# A nanobody against an EthD domain-containing protein

The nanobody covers a surface of helices, strands and loop on its target, a bacterial EthD domain-containing protein. The structures and outcomes described here are all computed predictions, with no binding measured.

Target sequence: MIKVSVMYPNNPGARFDHDYYRDKHMPLVKARLGDACKYYTIDKGLAGGAPGAPATYVGMCHIFCDTVEAFAAGMGQHGKEILADIPNYTDQQPVIQISEVVVGH

Starting nanobody: QWQLVESGGGLVQAGGSLRLSCTASGFTSGPYLEGWYRQTAGNEREWVAFILNERHLYYADSVKGRFTISRDNAKNTVYLQMNSLKPEDTAVYYCATFGMDRGRLVFYWGQGTPVTVSS

Co-folded model of the target and the binder:
């Protein structure tokens, strides 16, 4: 199992619409990726790791796929539509990481 | 304005080889995720290969052991080396990437390069 993490930097004054992300964008992602997306999580940033530090990321998602191949195939079919929806909730560039899930729940 | 340009397609006999190239230009930062797809008439685009980096290369089962994806970071070019070609490999080959357009992440396709493998 792999995880695709999409993490939006917490920049003061930058727009991030958490309700749209939760209610519109991520449901679109799941609907389009279908079985390639086994499940996903969505996070609001609470705090950074240092005392008094603001959250490093204002919001993020984690998309869980069986394989990189499944993710790549799904993005090849639907990636243009999925990414075209991003301006509806943010103007921020995400940090993206693809990871192997070593221990899951 | 950025663009993806595929090249290297053509006519080749079964068992032959071709090397496809995809050069990206106009990006303000490098492409993030890169792959090759192919499409035959009347069918959906099929994923072929995907590169995260030089240590994480992924292939469709139909091309494993015959095709190799690689990247030249200095030239901002992705290659697909296609060996032991079969008539079933006949398709228009597209490179695709996640790139930045005016500060936004977008998914781009090239115009495609046709490959014909004759028996």
């Amino acid at each position: 199992m792999i995880k695709v993490s999409v993490m939006y930097p917490n920049n003061p004054g930058a727009r991030f619409d958490h309700d749209y992300y939760r209610d519109k964008h991520m449901p679109l992602v799941k609907a389009r990726l279908g079985d390639a997306c086994k499940y996903y999580t969505i996070d609001k940033g609470l705090a950074g790791g240092a005392p008094g530090a603001p959250a490093t990321y204002v919001g993020m998602c984690h998309i869980f796929c069986d394989t990189v191949e499944a993710f790549a195939a799904g993005m090849g079919q639907h990636g243009k539509e999925i990414l075209a929806d991003i301006p509806n909730y943010t103007d921020q560039q995400p940090v993206i990481q693809i990871s192997e899930v070593v221990v899951g729940h | 304005q950025w663009q993806l340009v595929e090249s290297g397609g053509g006519l080749v006999q079964a068992g032959g080889s071709l090397r496809l190239s995809c050069t990206a230009s106009g990006f303000t930062s490098g492409p993030y995720l890169e792959g090759w797809y192919r499409q035959t008439a009347g069918n959906e685009r099929e994923w072929v290969a995907f590169i995260l980096n030089e240590r994480h290369l992924y292939y469709a089962d139909s091309v494993k052991g015959r095709f190799t994806i690689s990247r030249d970071n200095a030239k901002n070019t992705v290659y697909l080396q296609m060996n032991s070609l079969k008539p079933e490999d006949t398709a228009v080959y597209y490179c695709a990437t996640f790139g930045m357009d005016r500060g936004r992440l977008v998914f781009y396709w090239g115009q495609g390069t046709p490959v014909t493998v004759s028996s």

Numbering is sequential along each chain, not by an antibody scheme. Every mutation is in the binder, and each mutant is made from and compared with the baseline, the best design so far.

## The CDR1 loop

Q: How does Y32L affect binding?

A: Binding is predicted to improve, and this mutant becomes the baseline. Y32 only grazes target Q93, whereas leucine packs against target I96 and I98, which plausibly suit its nonpolar side chain. Binder L33 and F98 also gain target F71, although binder L33 and L52 leave target I98.

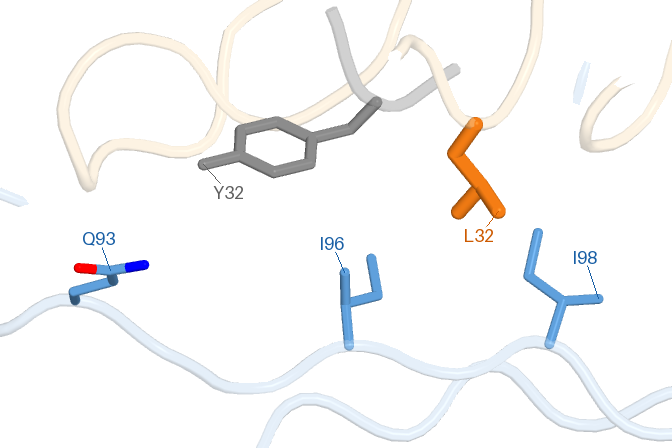
Y32L, with the old side chain gray, the new one orange and target Q93, I96 and I98 blue. Only one of the repeated predictions is pictured each time, with dashes for its possible hydrogen bonds; the description keeps to bonds found in a majority of the models.

Q: What is G30S/V106A likely to do to binding?

A: Likely enhance it, so both mutations are carried forward. Position 30 stays off the target and position 106 still just brushes target L83, so the contacts do not explain the gain.

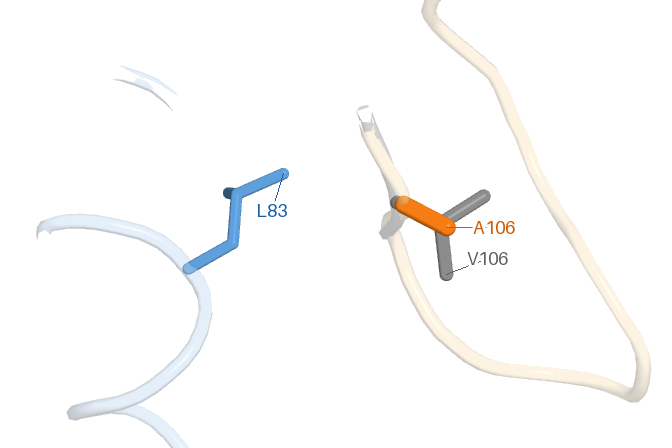
V106A beside target L83.

## CDR3 and its neighbours

Q: What happens to binding in F50M/F98L/L105F?

A: It likely drops sharply. Binder F98 lies against target F71, M75, L83 and I96, while leucine merely skims M75 and L83. At 105, phenylalanine keeps target I96 but loses L83, I86 and P94, and binder M50 loses target E69. Poorer hydrophobic packing is a probable cause.

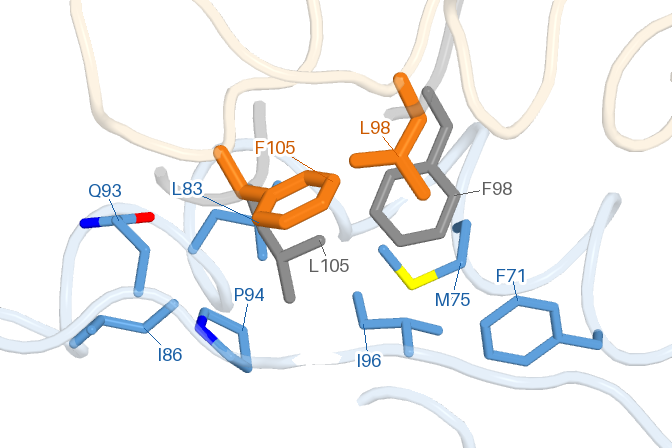
L105F and F98L with target F71, M75, L83 and I96.

Q: With F98L/L105M/F107L, would the binder hold on more firmly?

A: No, far less firmly in the model. L98 retains only target M75, M105 loses target I86 and P94, and L107 trades target M75 and G76 for G79. All three remain hydrophobic, suggesting that shape matters too.

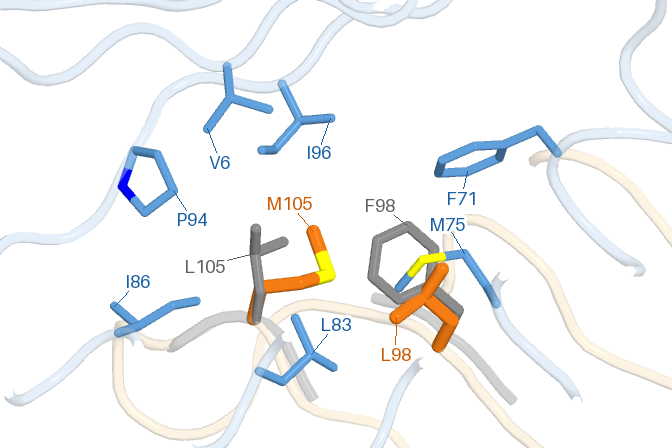
L105M and F98L with target M75, L83, I86 and I96.

Q: Would L33W/G103S strengthen the grip?

A: No, the predicted grip is much weaker. Tryptophan adds target A72 and M75 to its contact with F71, and S103 only brushes target Q93. However, binder L32, F98 and M100 lose target I96, F71 and P94, respectively, perhaps because the large ring crowds its neighbours.

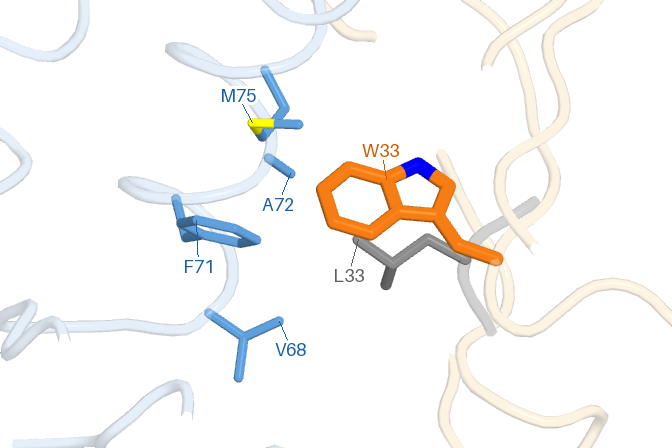
L33W with target F71, A72 and M75.

Q: What is the effect of Y58F/G103D/L105F?

A: Predicted binding is greatly reduced, and the nanobody sits differently. F58 reaches target F71, A72 and I98, D103 has no lasting partner, and F105 shifts toward target P87, Q92 and Q93. These new contacts may simply reflect the changed placement.

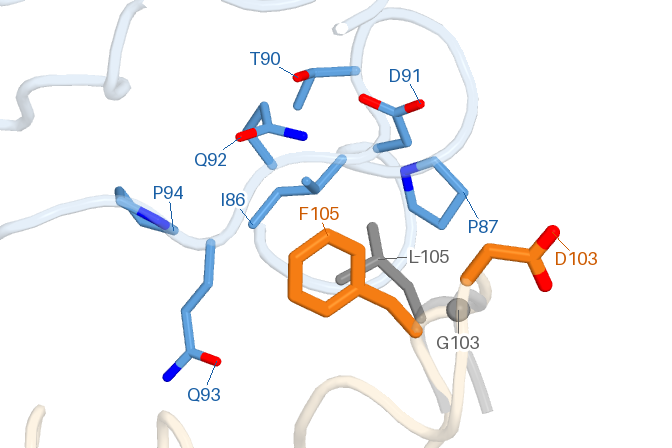
L105F and G103D near target I86, P87, Q92 and Q93, with the old binder laid onto the new pose.

Q: What is G99L likely to do?

A: Likely diminish binding severely. Neither residue has a steady target contact. Glycine may permit a CDR3 shape that leucine cannot adopt.

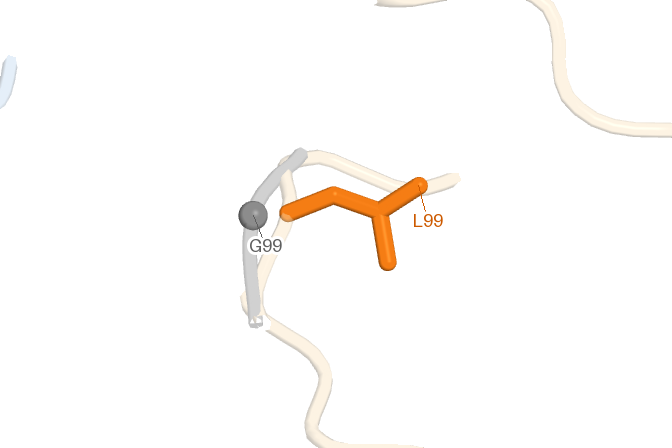
G99L, with no target residue close enough to draw.

## Around CDR2 and CDR3

Q: What happens to binding with E54G?

A: It likely stays put, and the mutation is not kept. Position 54 is off the target either way, although binder L52 picks up target V68.

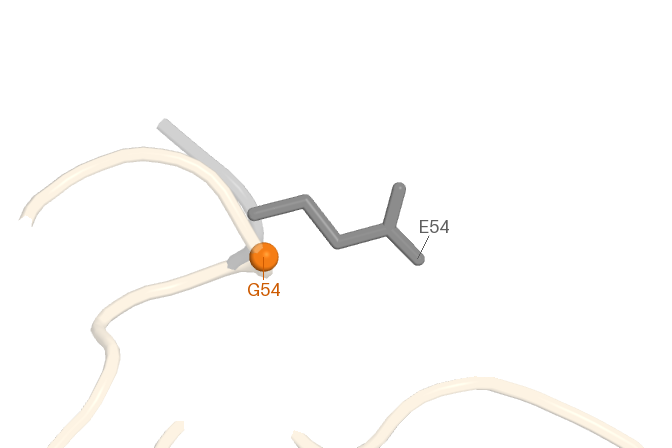
E54G, with no target residue near enough to show.

Q: Would the binder hold more firmly with S30E/F98L?

A: No, it is predicted to hold far less firmly. Position 30 still touches nothing, while L98 only skims target F71, M75 and L83 and loses I96. Binder L32 also loses target I96. The missing aromatic ring is the likelier cause, though F98L is never tested alone.

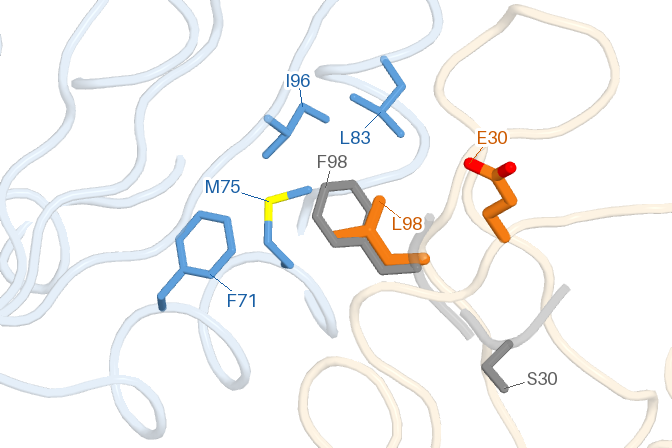
F98L and S30E with target F71, M75, L83 and I96.

Q: Would L52I/M100I/A106R tighten the grip?

A: No, the modelled grip weakens. I52 gains target V68, I100 keeps target Q93 and P94, and R106 hardly meets target L83. The cost may lie elsewhere, as binder L33 loses target F71 and binder L105 loses target P94.

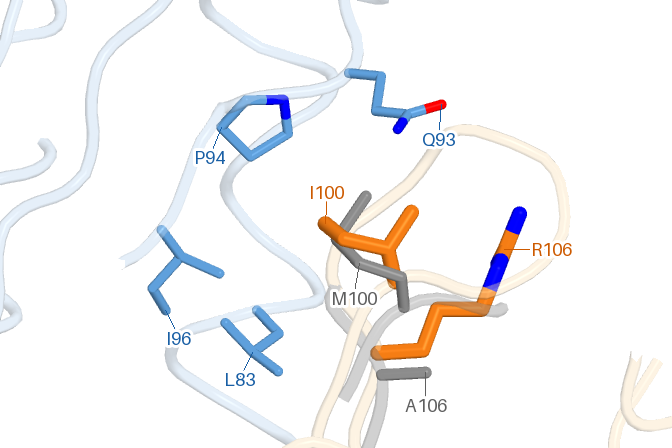
M100I and A106R with target L83, Q93 and P94.

Q: How does R104A/L105F change binding?

A: Predicted binding is reduced. A104 meets target Q93, where arginine has no steady partner, and the backbone of F105 hydrogen-bonds to the same residue. That apparently fails to offset lost packing, including that of position 105 against target L83 and I86.

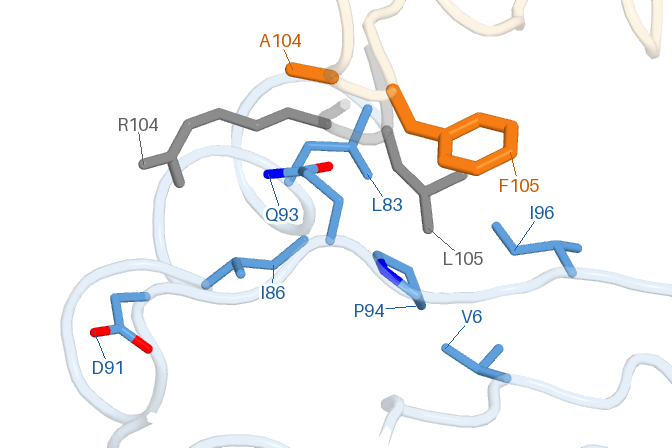
L105F and R104A with target L83, I86, Q93 and P94.

Q: What is G103T/L105V/A106V likely to do?

A: Likely diminish binding a great deal. Positions 103 and 106 remain in glancing contact, but the shorter V105 misses target I86, and binder F98 loses target I96. Valine may be too small for this hydrophobic patch.

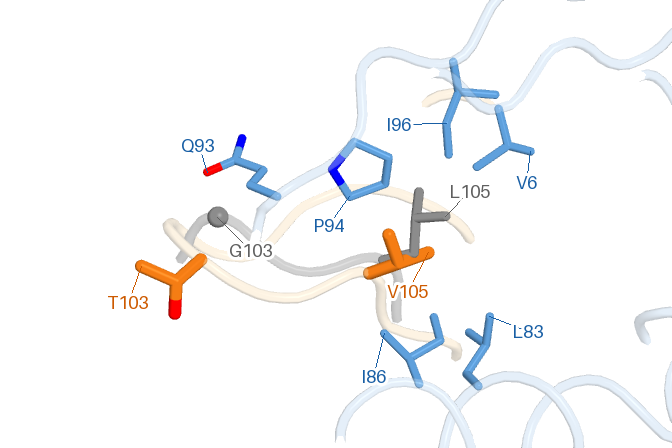
L105V and G103T with target L83, I86, Q93 and I96.

Q: What happens to binding in R104K/A106L?

A: It likely falls steeply. Position 104 remains free and 106 still grazes target L83, yet binder F98 loses target I96 and binder L105 loses target P94. An indirect shift in CDR3 could be responsible.

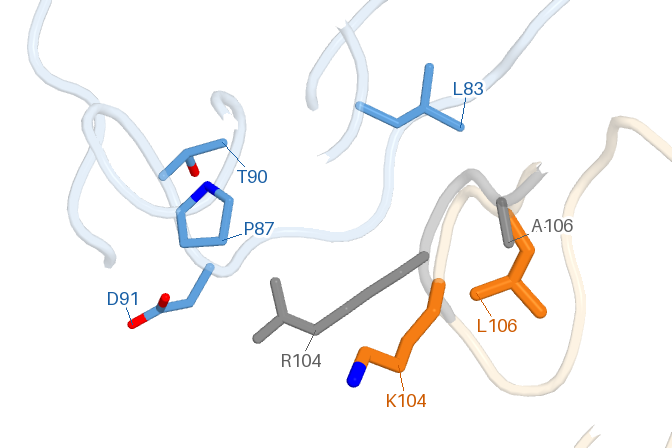
A106L and R104K with target L83, P87, T90 and D91.

Q: Given M100I/A106G, would the binder hold more firmly?

A: No, the predicted hold is about the same, so the baseline stands. Like methionine, I100 rests on target Q93 and P94, and G106 hardly reaches target L83. Binder G103 gains a backbone hydrogen bond with target Q93 while binder L105 loses target P94, possibly an even trade.

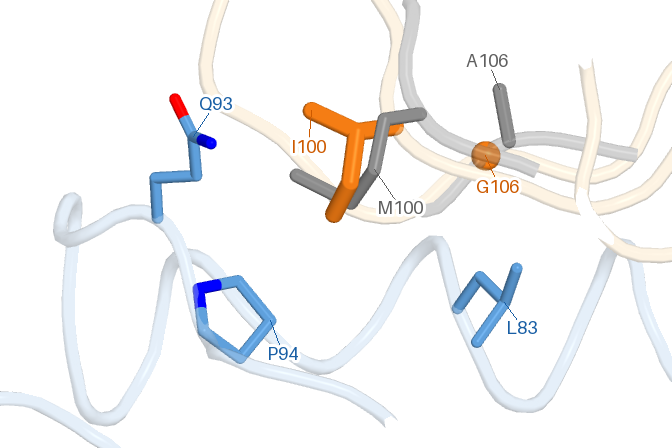
M100I and A106G with target L83, Q93 and P94.

## CDR2 and binder position 100

Q: Would E54G/H56T/M100I strengthen the grip?

A: Yes, predicted binding strengthens, and all three mutations enter the baseline. Positions 54 and 56 stay clear of the target, while I100 adds target I96 to Q93 and P94. That nonpolar contact may help, but earlier M100I mutants lack it, so the credit belongs to the combination.

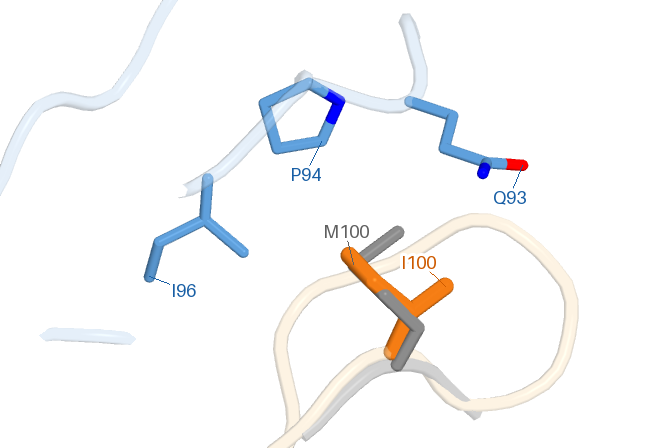
M100I with target Q93, P94 and I96.

Q: What is the consequence of L32I/F50Y/Y58H?

A: Modelled binding is much reduced. I32 loses target I98, and H58 leaves target V68 and E69. Y50 hydrogen-bonds to target E69 but loses A72, whose backbone also loses its hydrogen bond with binder Y37. The new polar contact seems a poor exchange.

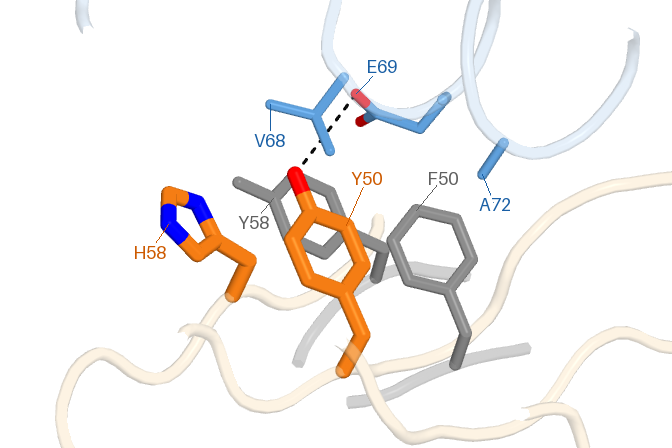
F50Y and Y58H with target V68, E69 and A72.

Q: What is N53S likely to do?

A: Likely very little, and it is not kept. Neither side chain engages the target, although binder I100 slips off target I96.

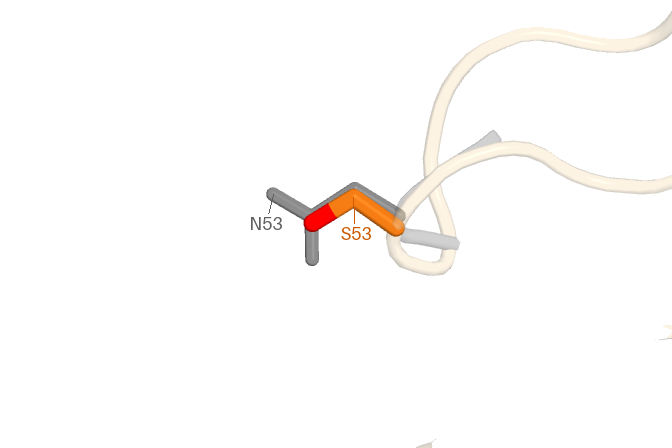
N53S, with no target residue within drawing range.

Q: What happens to binding in G54D/L57I?

A: It likely goes far down, though this mutant cannot be placed reliably on the target. Neither position makes a steady contact in the baseline, so the contacts offer no explanation.

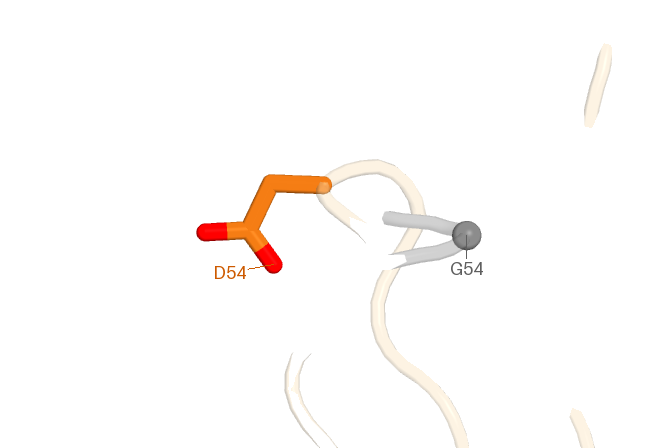
G54D laid onto the earlier design's pose, with no target residue close enough to draw.

Q: With F50N/I100Y, would the hold be firmer?

A: No, it is expected to be less firm. N50 only brushes target A72, giving up the ring's packing against target V68, E69 and A72. Y100 replaces its packing with hydrogen bonds to the backbone of target P94 and I96, which apparently do not make up the loss.

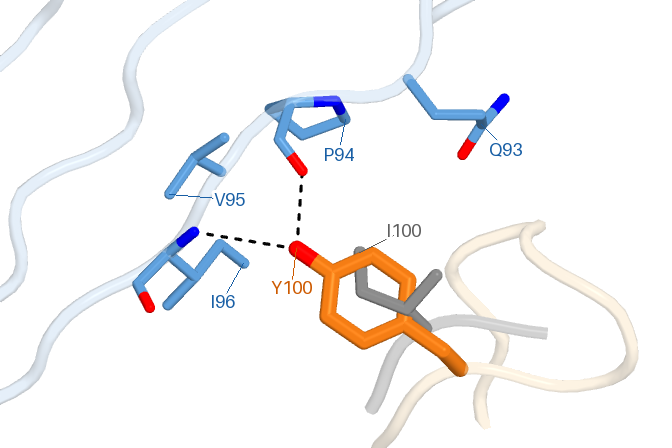
I100Y with target Q93, P94, V95 and I96.

## The whole interface

The best design carries G30S/Y32L/E54G/H56T/M100I/V106A. It is predicted to bind far better than the starting nanobody, and its interface is modelled with confidence.

Final nanobody: QWQLVESGGGLVQAGGSLRLSCTASGFTSSPLLEGWYRQTAGNEREWVAFILNGRTLYYADSVKGRFTISRDNAKNTVYLQMNSLKPEDTAVYYCATFGIDRGRLAFYWGQGTPVTVSS

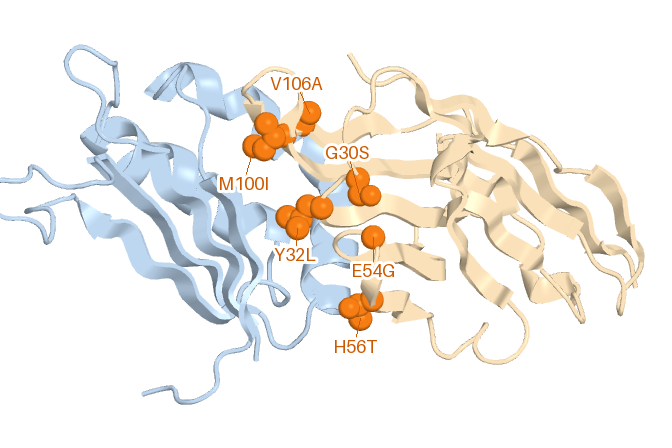
The final complex, with the target pale blue, the binder pale orange and side chains that differ from the start as orange spheres.

The predictions favor closely fitted hydrophobic side chains. Leucine at binder position 32 covers target I96 and I98, phenylalanine at 98 spans target F71, M75, L83 and I96, and leucine at 105 meets target V6, L83, I86, P94 and I96. Isoleucine or methionine suits position 100, against target Q93 and P94.

Along the helical surface, the favored design keeps aromatic binder residues F50 and Y58 against target V68 and E69. Its framework adds packing from W47 and W109, with hydrogen bonds from Y37 and R45 to target A72 and Q77, respectively.

The predictions disfavor leucine at binder position 99, as well as combinations that shrink F98, replace F50 or L105, or put bulky residues at 33 or 106. Most of these warnings come from grouped mutations, but together they suggest that a new hydrogen bond rarely repays lost packing on this target.